Designing a minibinder against nucleoredoxin-like protein 2

The target is nucleoredoxin-like protein 2 from the scorpion genus Centruroides, possibly a single domain of the full protein. Its site includes a helical patch (G38, P39, R41, G42, F43 and L46), a loop running from E106 through P109 into the strand at T110, and an acidic stretch containing D124, D127, D128 and E130.

Target sequence: MNIISGSLVKRDKSQIQVNDALADAEIIGFYFSAHWCGPCRGFTPLLVSAYEEMKKLNYKFEVVFVSFDENEESLFDYMKESHGDWYALPYGSTDTEKLKKQFNIEGIPTLIILKKDGTLVNDDGVDDIEAKGAEAYKDWIK

The starting 74-residue minibinder: MLELKLKIAIEAIRNMPLKVREIYRGQGISRDQVRRKIRRVIREKGLEEEVSEEEIEEIIELFMYLFYNYPDIN

The binder meets the site mainly with its second and third helices. Each round makes changes to the best design so far, called the current lead, which at first is the starting design. All structures and all shifts in binding described here are computed, not measured.

Round 1. Problem: How does the binder fare with P17L/R40S, in a loop and helix 3 respectively? Solution: It comes out far behind in the prediction, with no reliable pose. P17 rests against target E130 and A131, while R40 forms salt bridges with target D124, D127 and D128. Serine is too short and lacks the charge to replace those bridges, a plausible cause, though the two changes are not separated.

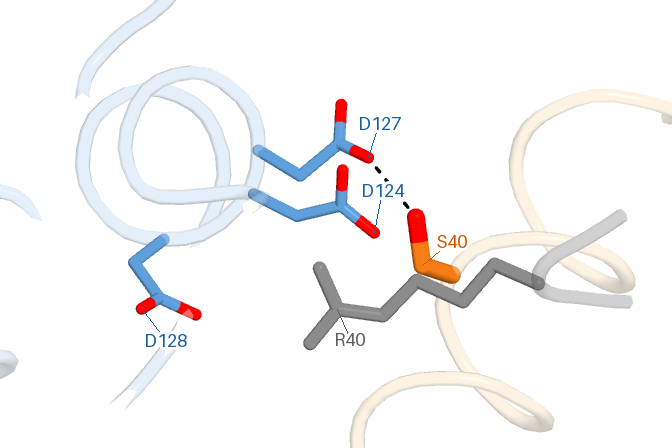
R40S is shown near target D124, D127 and D128, with the old side chain gray, the new one orange and target residues blue. Throughout, dashed lines are the polar contacts of just the one model drawn; the text follows the consensus of the predictions, so the two can differ.

Round 2. Problem: What follows from R36L/R40Y, both in helix 3? Solution: The variant falls far behind the current lead in the prediction and cannot be placed with confidence. R36 donates hydrogen bonds to target T110 and the backbone of target P109, which a leucine side chain cannot do. Removing both arginines also takes positive charge away from an acidic surface, so either change could be responsible.

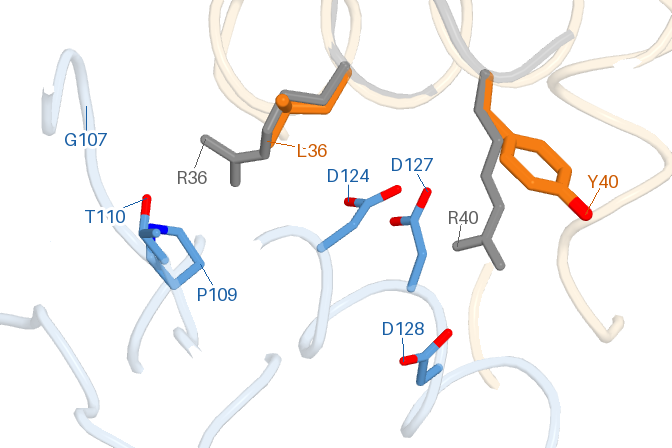
R36L/R40Y is laid onto the earlier pose beside target P109, T110, D124, D127 and D128.

Round 3. Problem: What does Y24L do in helix 2? Solution: Predicted binding drops far behind, and no dependable pose emerges. Y24 both packs against target E130 and hydrogen bonds to it. Leucine remains hydrophobic but is shorter and lacks the flat ring, so it probably fills this space poorly.

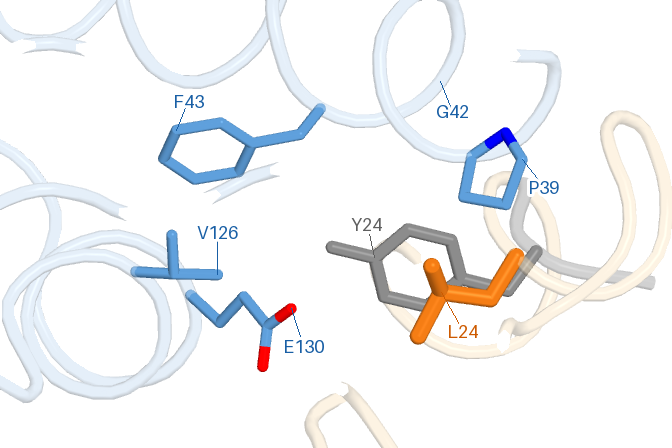
Y24L is overlaid on the earlier pose among target P39, G42, F43, V126 and E130.

Round 4. Problem: Where does P17W/Y24R leave the design? Solution: It lands far behind in the prediction, its placement uncertain. Both original residues touch target E130. Arginine might pair with that glutamate, but it gives up the aromatic ring, while tryptophan adds bulk where proline shapes a loop. Their effects cannot be told apart.

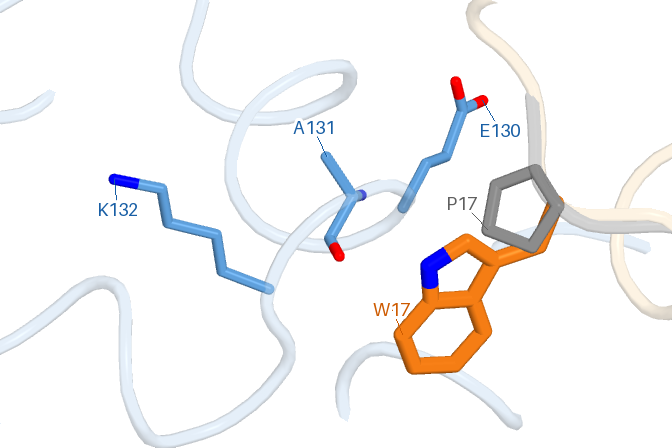
P17W is drawn on the earlier pose next to target E130, A131 and K132.

Round 5. Problem: How does K37D, in helix 3, compare with the current lead? Solution: The prediction puts it far behind, without a trustworthy pose. K37 forms salt bridges with target D127 and E130. Aspartate reverses the charge, presumably turning attraction into repulsion.

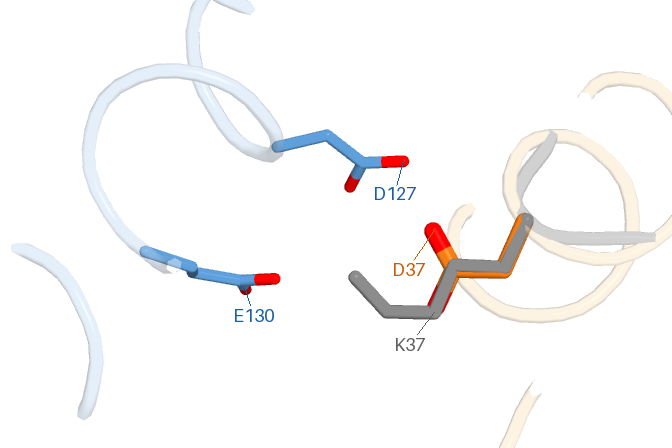
K37D is superimposed on the earlier pose, facing target D127 and E130.

Round 6. Problem: What happens with I29R, in the loop between helices 2 and 3? Solution: It comes out behind in the prediction, by less than the earlier variants, and its pose is also uncertain. I29 only grazes target P39, so its contacts do not explain the loss.

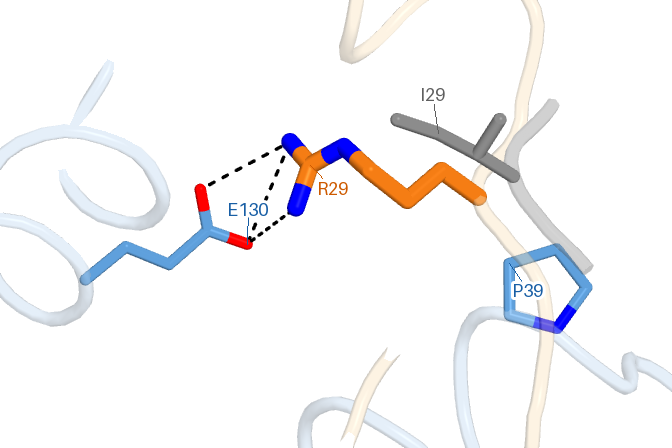
I29R appears with target P39 and E130.

Round 7. Problem: What is the effect of S30G/K37D, pairing a loop change with the charge reversal? Solution: This variant trails far behind in the prediction and finds no convincing pose. S30 lightly touches target P39 and I108. Since K37D alone already causes a large loss, the result says little about glycine except that it offers no rescue.

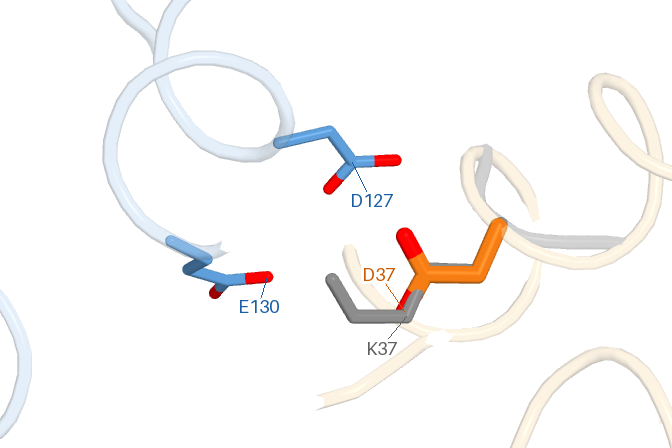
K37D is set on the earlier pose alongside target D127 and E130.

Round 8. Problem: How does the design respond to Q27Y in helix 2? Solution: It comes out ahead in the prediction. Glutamine packs only against target G42, whereas tyrosine also covers target G38 and R41. Glycines leave the helix backbone exposed, which likely suits a broad, flat ring. Binder R36 also gains a salt bridge with target D124. Q27Y is carried forward in the current lead.

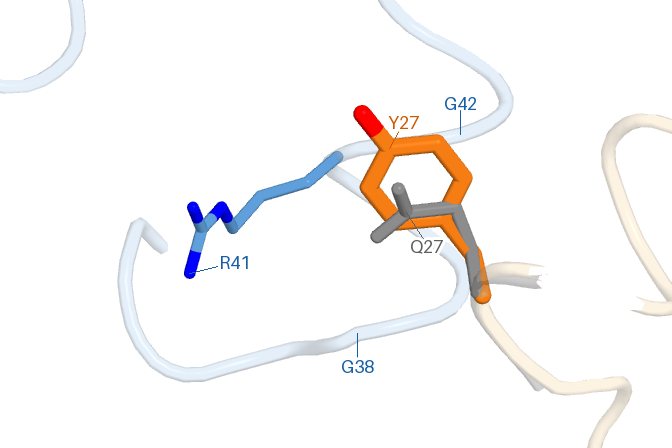
Q27Y is shown against target G38, R41 and G42.

Round 9. Problem: What does Y24F do to the current lead? Solution: The two finish about level in the prediction. Phenylalanine loses the hydrogen bond to target E130 but still packs there, and adds contact with target P39 and F43. Elsewhere, binder Q33 gains a hydrogen bond to target E130, and binder D32 and R36 pack against target G107 and D124 respectively. The ring seems to matter more than its hydroxyl. The current lead keeps Y24.

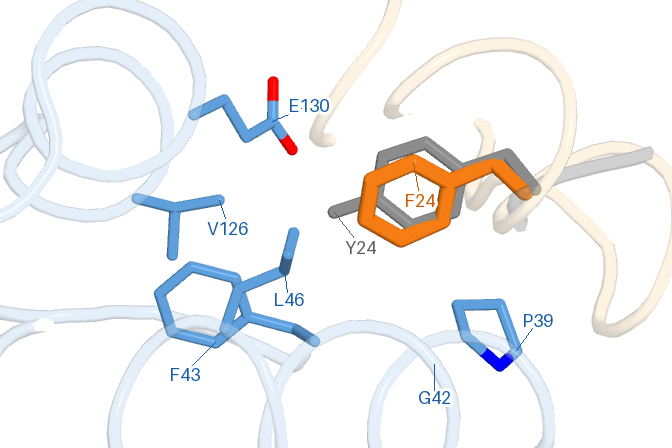
Y24F sits among target P39, G42, F43, L46, V126 and E130.

Round 10. Problem: What comes of Y24F/Q33M, spanning helices 2 and 3? Solution: The pair moves ahead in the prediction. F24 now lies against target P39, G42, F43, L46 and E130, and binder R36 adds packing on target D124. M33 rests on target P109 as glutamine did, but offers the proline ring a less polar partner. Because Y24F alone makes little difference, the gain probably comes from methionine or from the combination. Both changes enter the current lead.

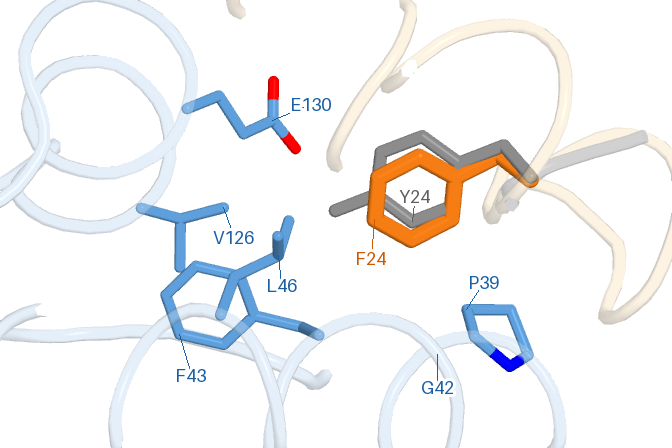
Y24F is pictured with target P39, G42, F43, L46, V126 and E130.

Round 11. Problem: How does F24V/D32L perform, with one change in each contacting helix? Solution: It ends up far behind in the prediction. Valine retains only a slight touch on target E130, abandoning the patch that phenylalanine covers, and binder R36 loses its hydrogen bond to the target P109 backbone. L32 packs on target G107 and I108, where aspartate reaches only G107. The lost ring is the likelier cause, in line with round 3, but neither change is tested alone.

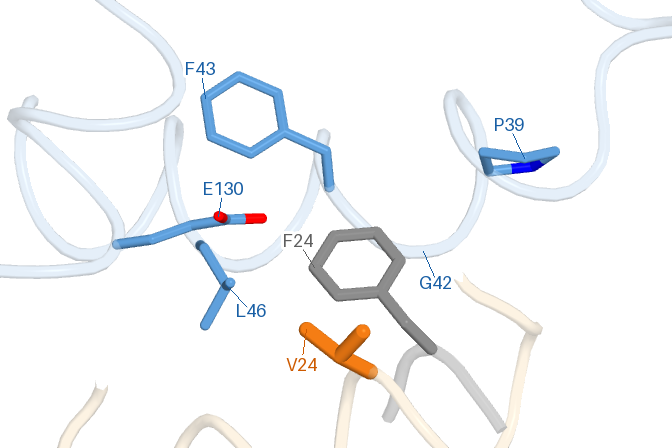
F24V is viewed beside target P39, G42, F43, L46 and E130.

Round 12. Problem: What results from Y27R/M33Q? Solution: The prediction leaves it far behind, with no settled pose. Arginine replaces the ring lying over target G38, R41 and G42, and could be repelled by that R41. Glutamine returns a polar group to the contact with target P109. Each change disturbs a position altered in an earlier gain, and their shares of the loss are unknown.

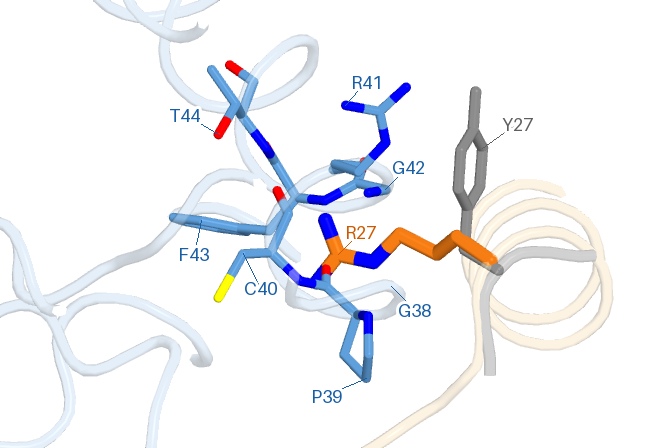
Y27R is laid onto the earlier pose near target G38, P39, R41, G42 and F43.

Round 13. Problem: What is the outcome of D32I, in helix 3? Solution: This change pulls ahead in the prediction. D32 touches target G107 but holds a negative charge close to target E106. Isoleucine removes that charge and packs on target G107 and I108, while binder S30 gains a hydrogen bond to the target I108 backbone. Less repulsion and a closer fit to the loop probably both help. D32I joins the current lead.

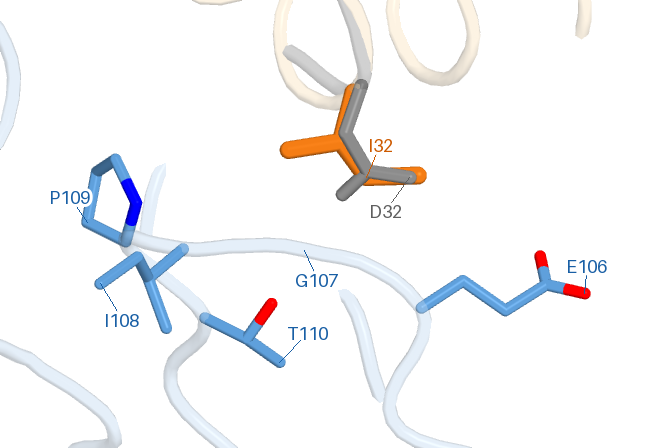
D32I is displayed along target E106, G107, I108, P109 and T110.

Round 14. Problem: What happens when F24Y restores the original residue in this setting? Solution: It roughly ties with the current lead in the prediction. Tyrosine regains the hydrogen bond to target E130 and packs on target F43 and E130, but gives up contact with target P39, G42 and L46. The trade appears even, as in round 9. F24 stays.

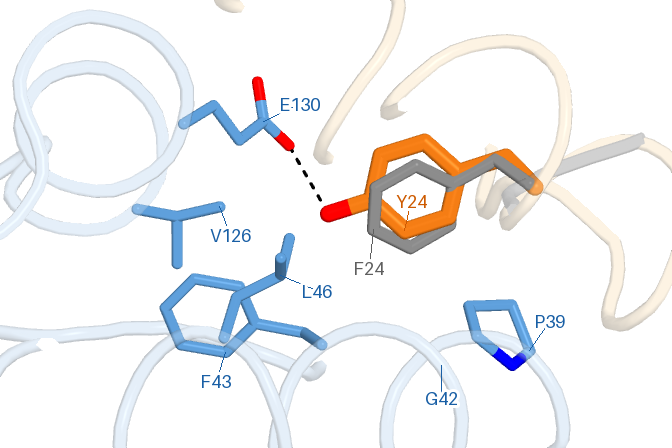
F24Y is seen with target P39, G42, F43, L46, V126 and E130.

Round 15. Problem: How does R36K fare in helix 3? Solution: Predicted binding is essentially unchanged. Lysine loses arginine's hydrogen bonds to target P109 and T110 and its salt bridge with target D124. It still packs on target D124, however, and hydrogen bonds to the backbone of target D123. This suggests that a long, positive side chain can serve here in more than one arrangement. The current lead retains R36.

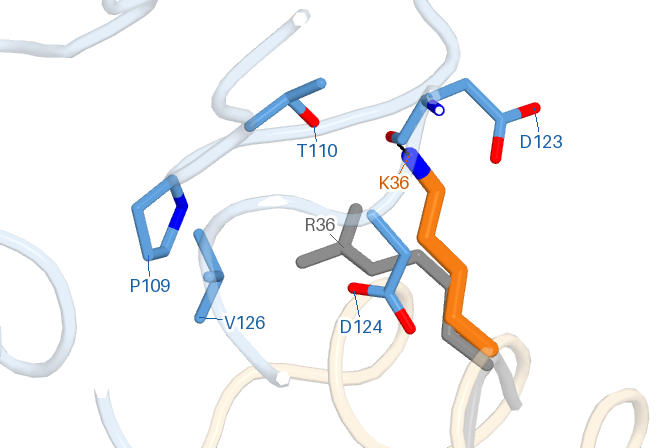
R36K is drawn near target P109, T110, D123, D124 and V126.

Round 16. Problem: What does M33K do in the same helix? Solution: It comes out far behind in the prediction, and the complex has no reliable arrangement. M33 packs on target P109, a contact that neutral glutamine also makes. Lysine is similar in length but charged, and may be costly to bury against proline, especially with the binder's own R36 and K37 nearby.

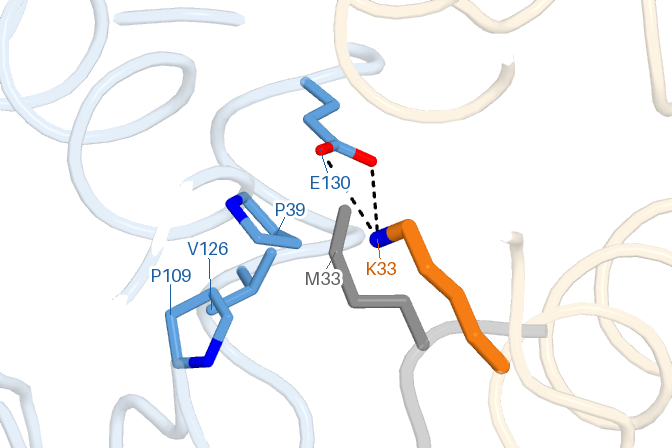
M33K is overlaid on the earlier pose with target P39, P109, V126 and E130.

Round 17. Problem: How does F24L compare with the current lead? Solution: The variant slips far behind in the prediction. Leucine merely brushes target G42, F43 and E130, where phenylalanine packs broadly. Although binder V20 gains contact with target L46, binder I23 loses it, binder Y27 leaves target G38, and binder S30 loses its hydrogen bond to target I108. The ring at position 24 thus seems to help seat its neighbours too.

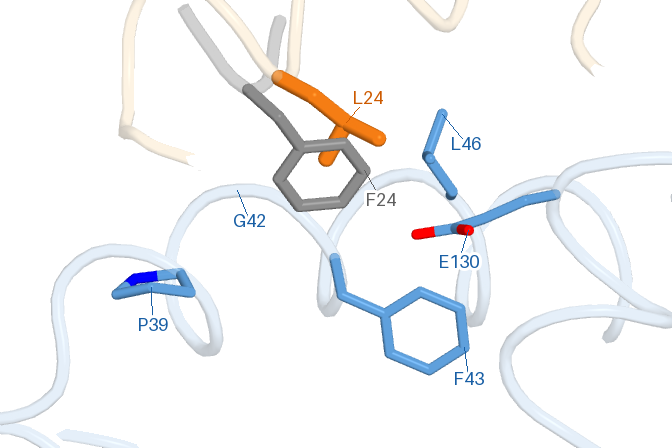
F24L is shown amid target P39, G42, F43, L46 and E130.

The best design overall is the lead from round 13, carrying Y24F/Q27Y/D32I/Q33M. It comes out far ahead of the start in the prediction, with a confidently modelled interface.

Final sequence: MLELKLKIAIEAIRNMPLKVREIFRGYGISRIMVRRKIRRVIREKGLEEEVSEEEIEEIIELFMYLFYNYPDIN

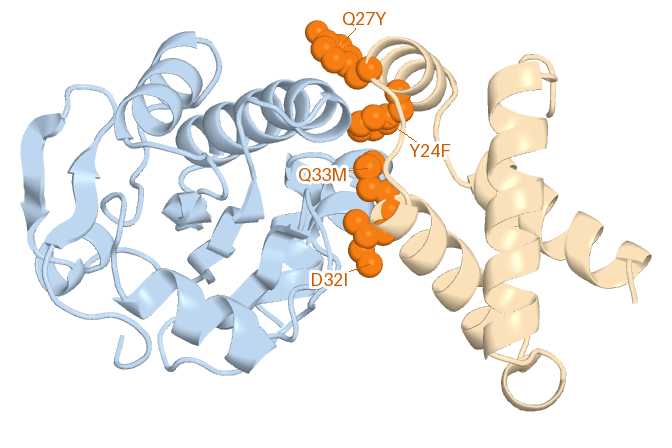
The final complex has the target in pale blue and the binder in pale orange, with side chains that differ from the start as orange spheres.

Against the target's helical patch, the predictions favor aromatic rings on binder helix 2. Position 24 takes phenylalanine or tyrosine about equally well beside target F43 and E130, and position 27 prefers tyrosine to glutamine over target G38, R41 and G42. Along the target loop, they favor uncharged, hydrophobic side chains: isoleucine at binder position 32 against target G107 and I108, and probably methionine at 33 against target P109.

Facing the acidic stretch, the predictions favor positive charge on helix 3: lysine at 37 and either arginine or lysine at 36. R40, which pairs with target D127 in the final model, also looks worth keeping, though it is never changed alone. The predictions argue against a smaller aliphatic residue at binder position 24, negative charge at 32 or 37, arginine at 29 and lysine at 33. Even on this acidic site, positive charge appears useful only in particular places.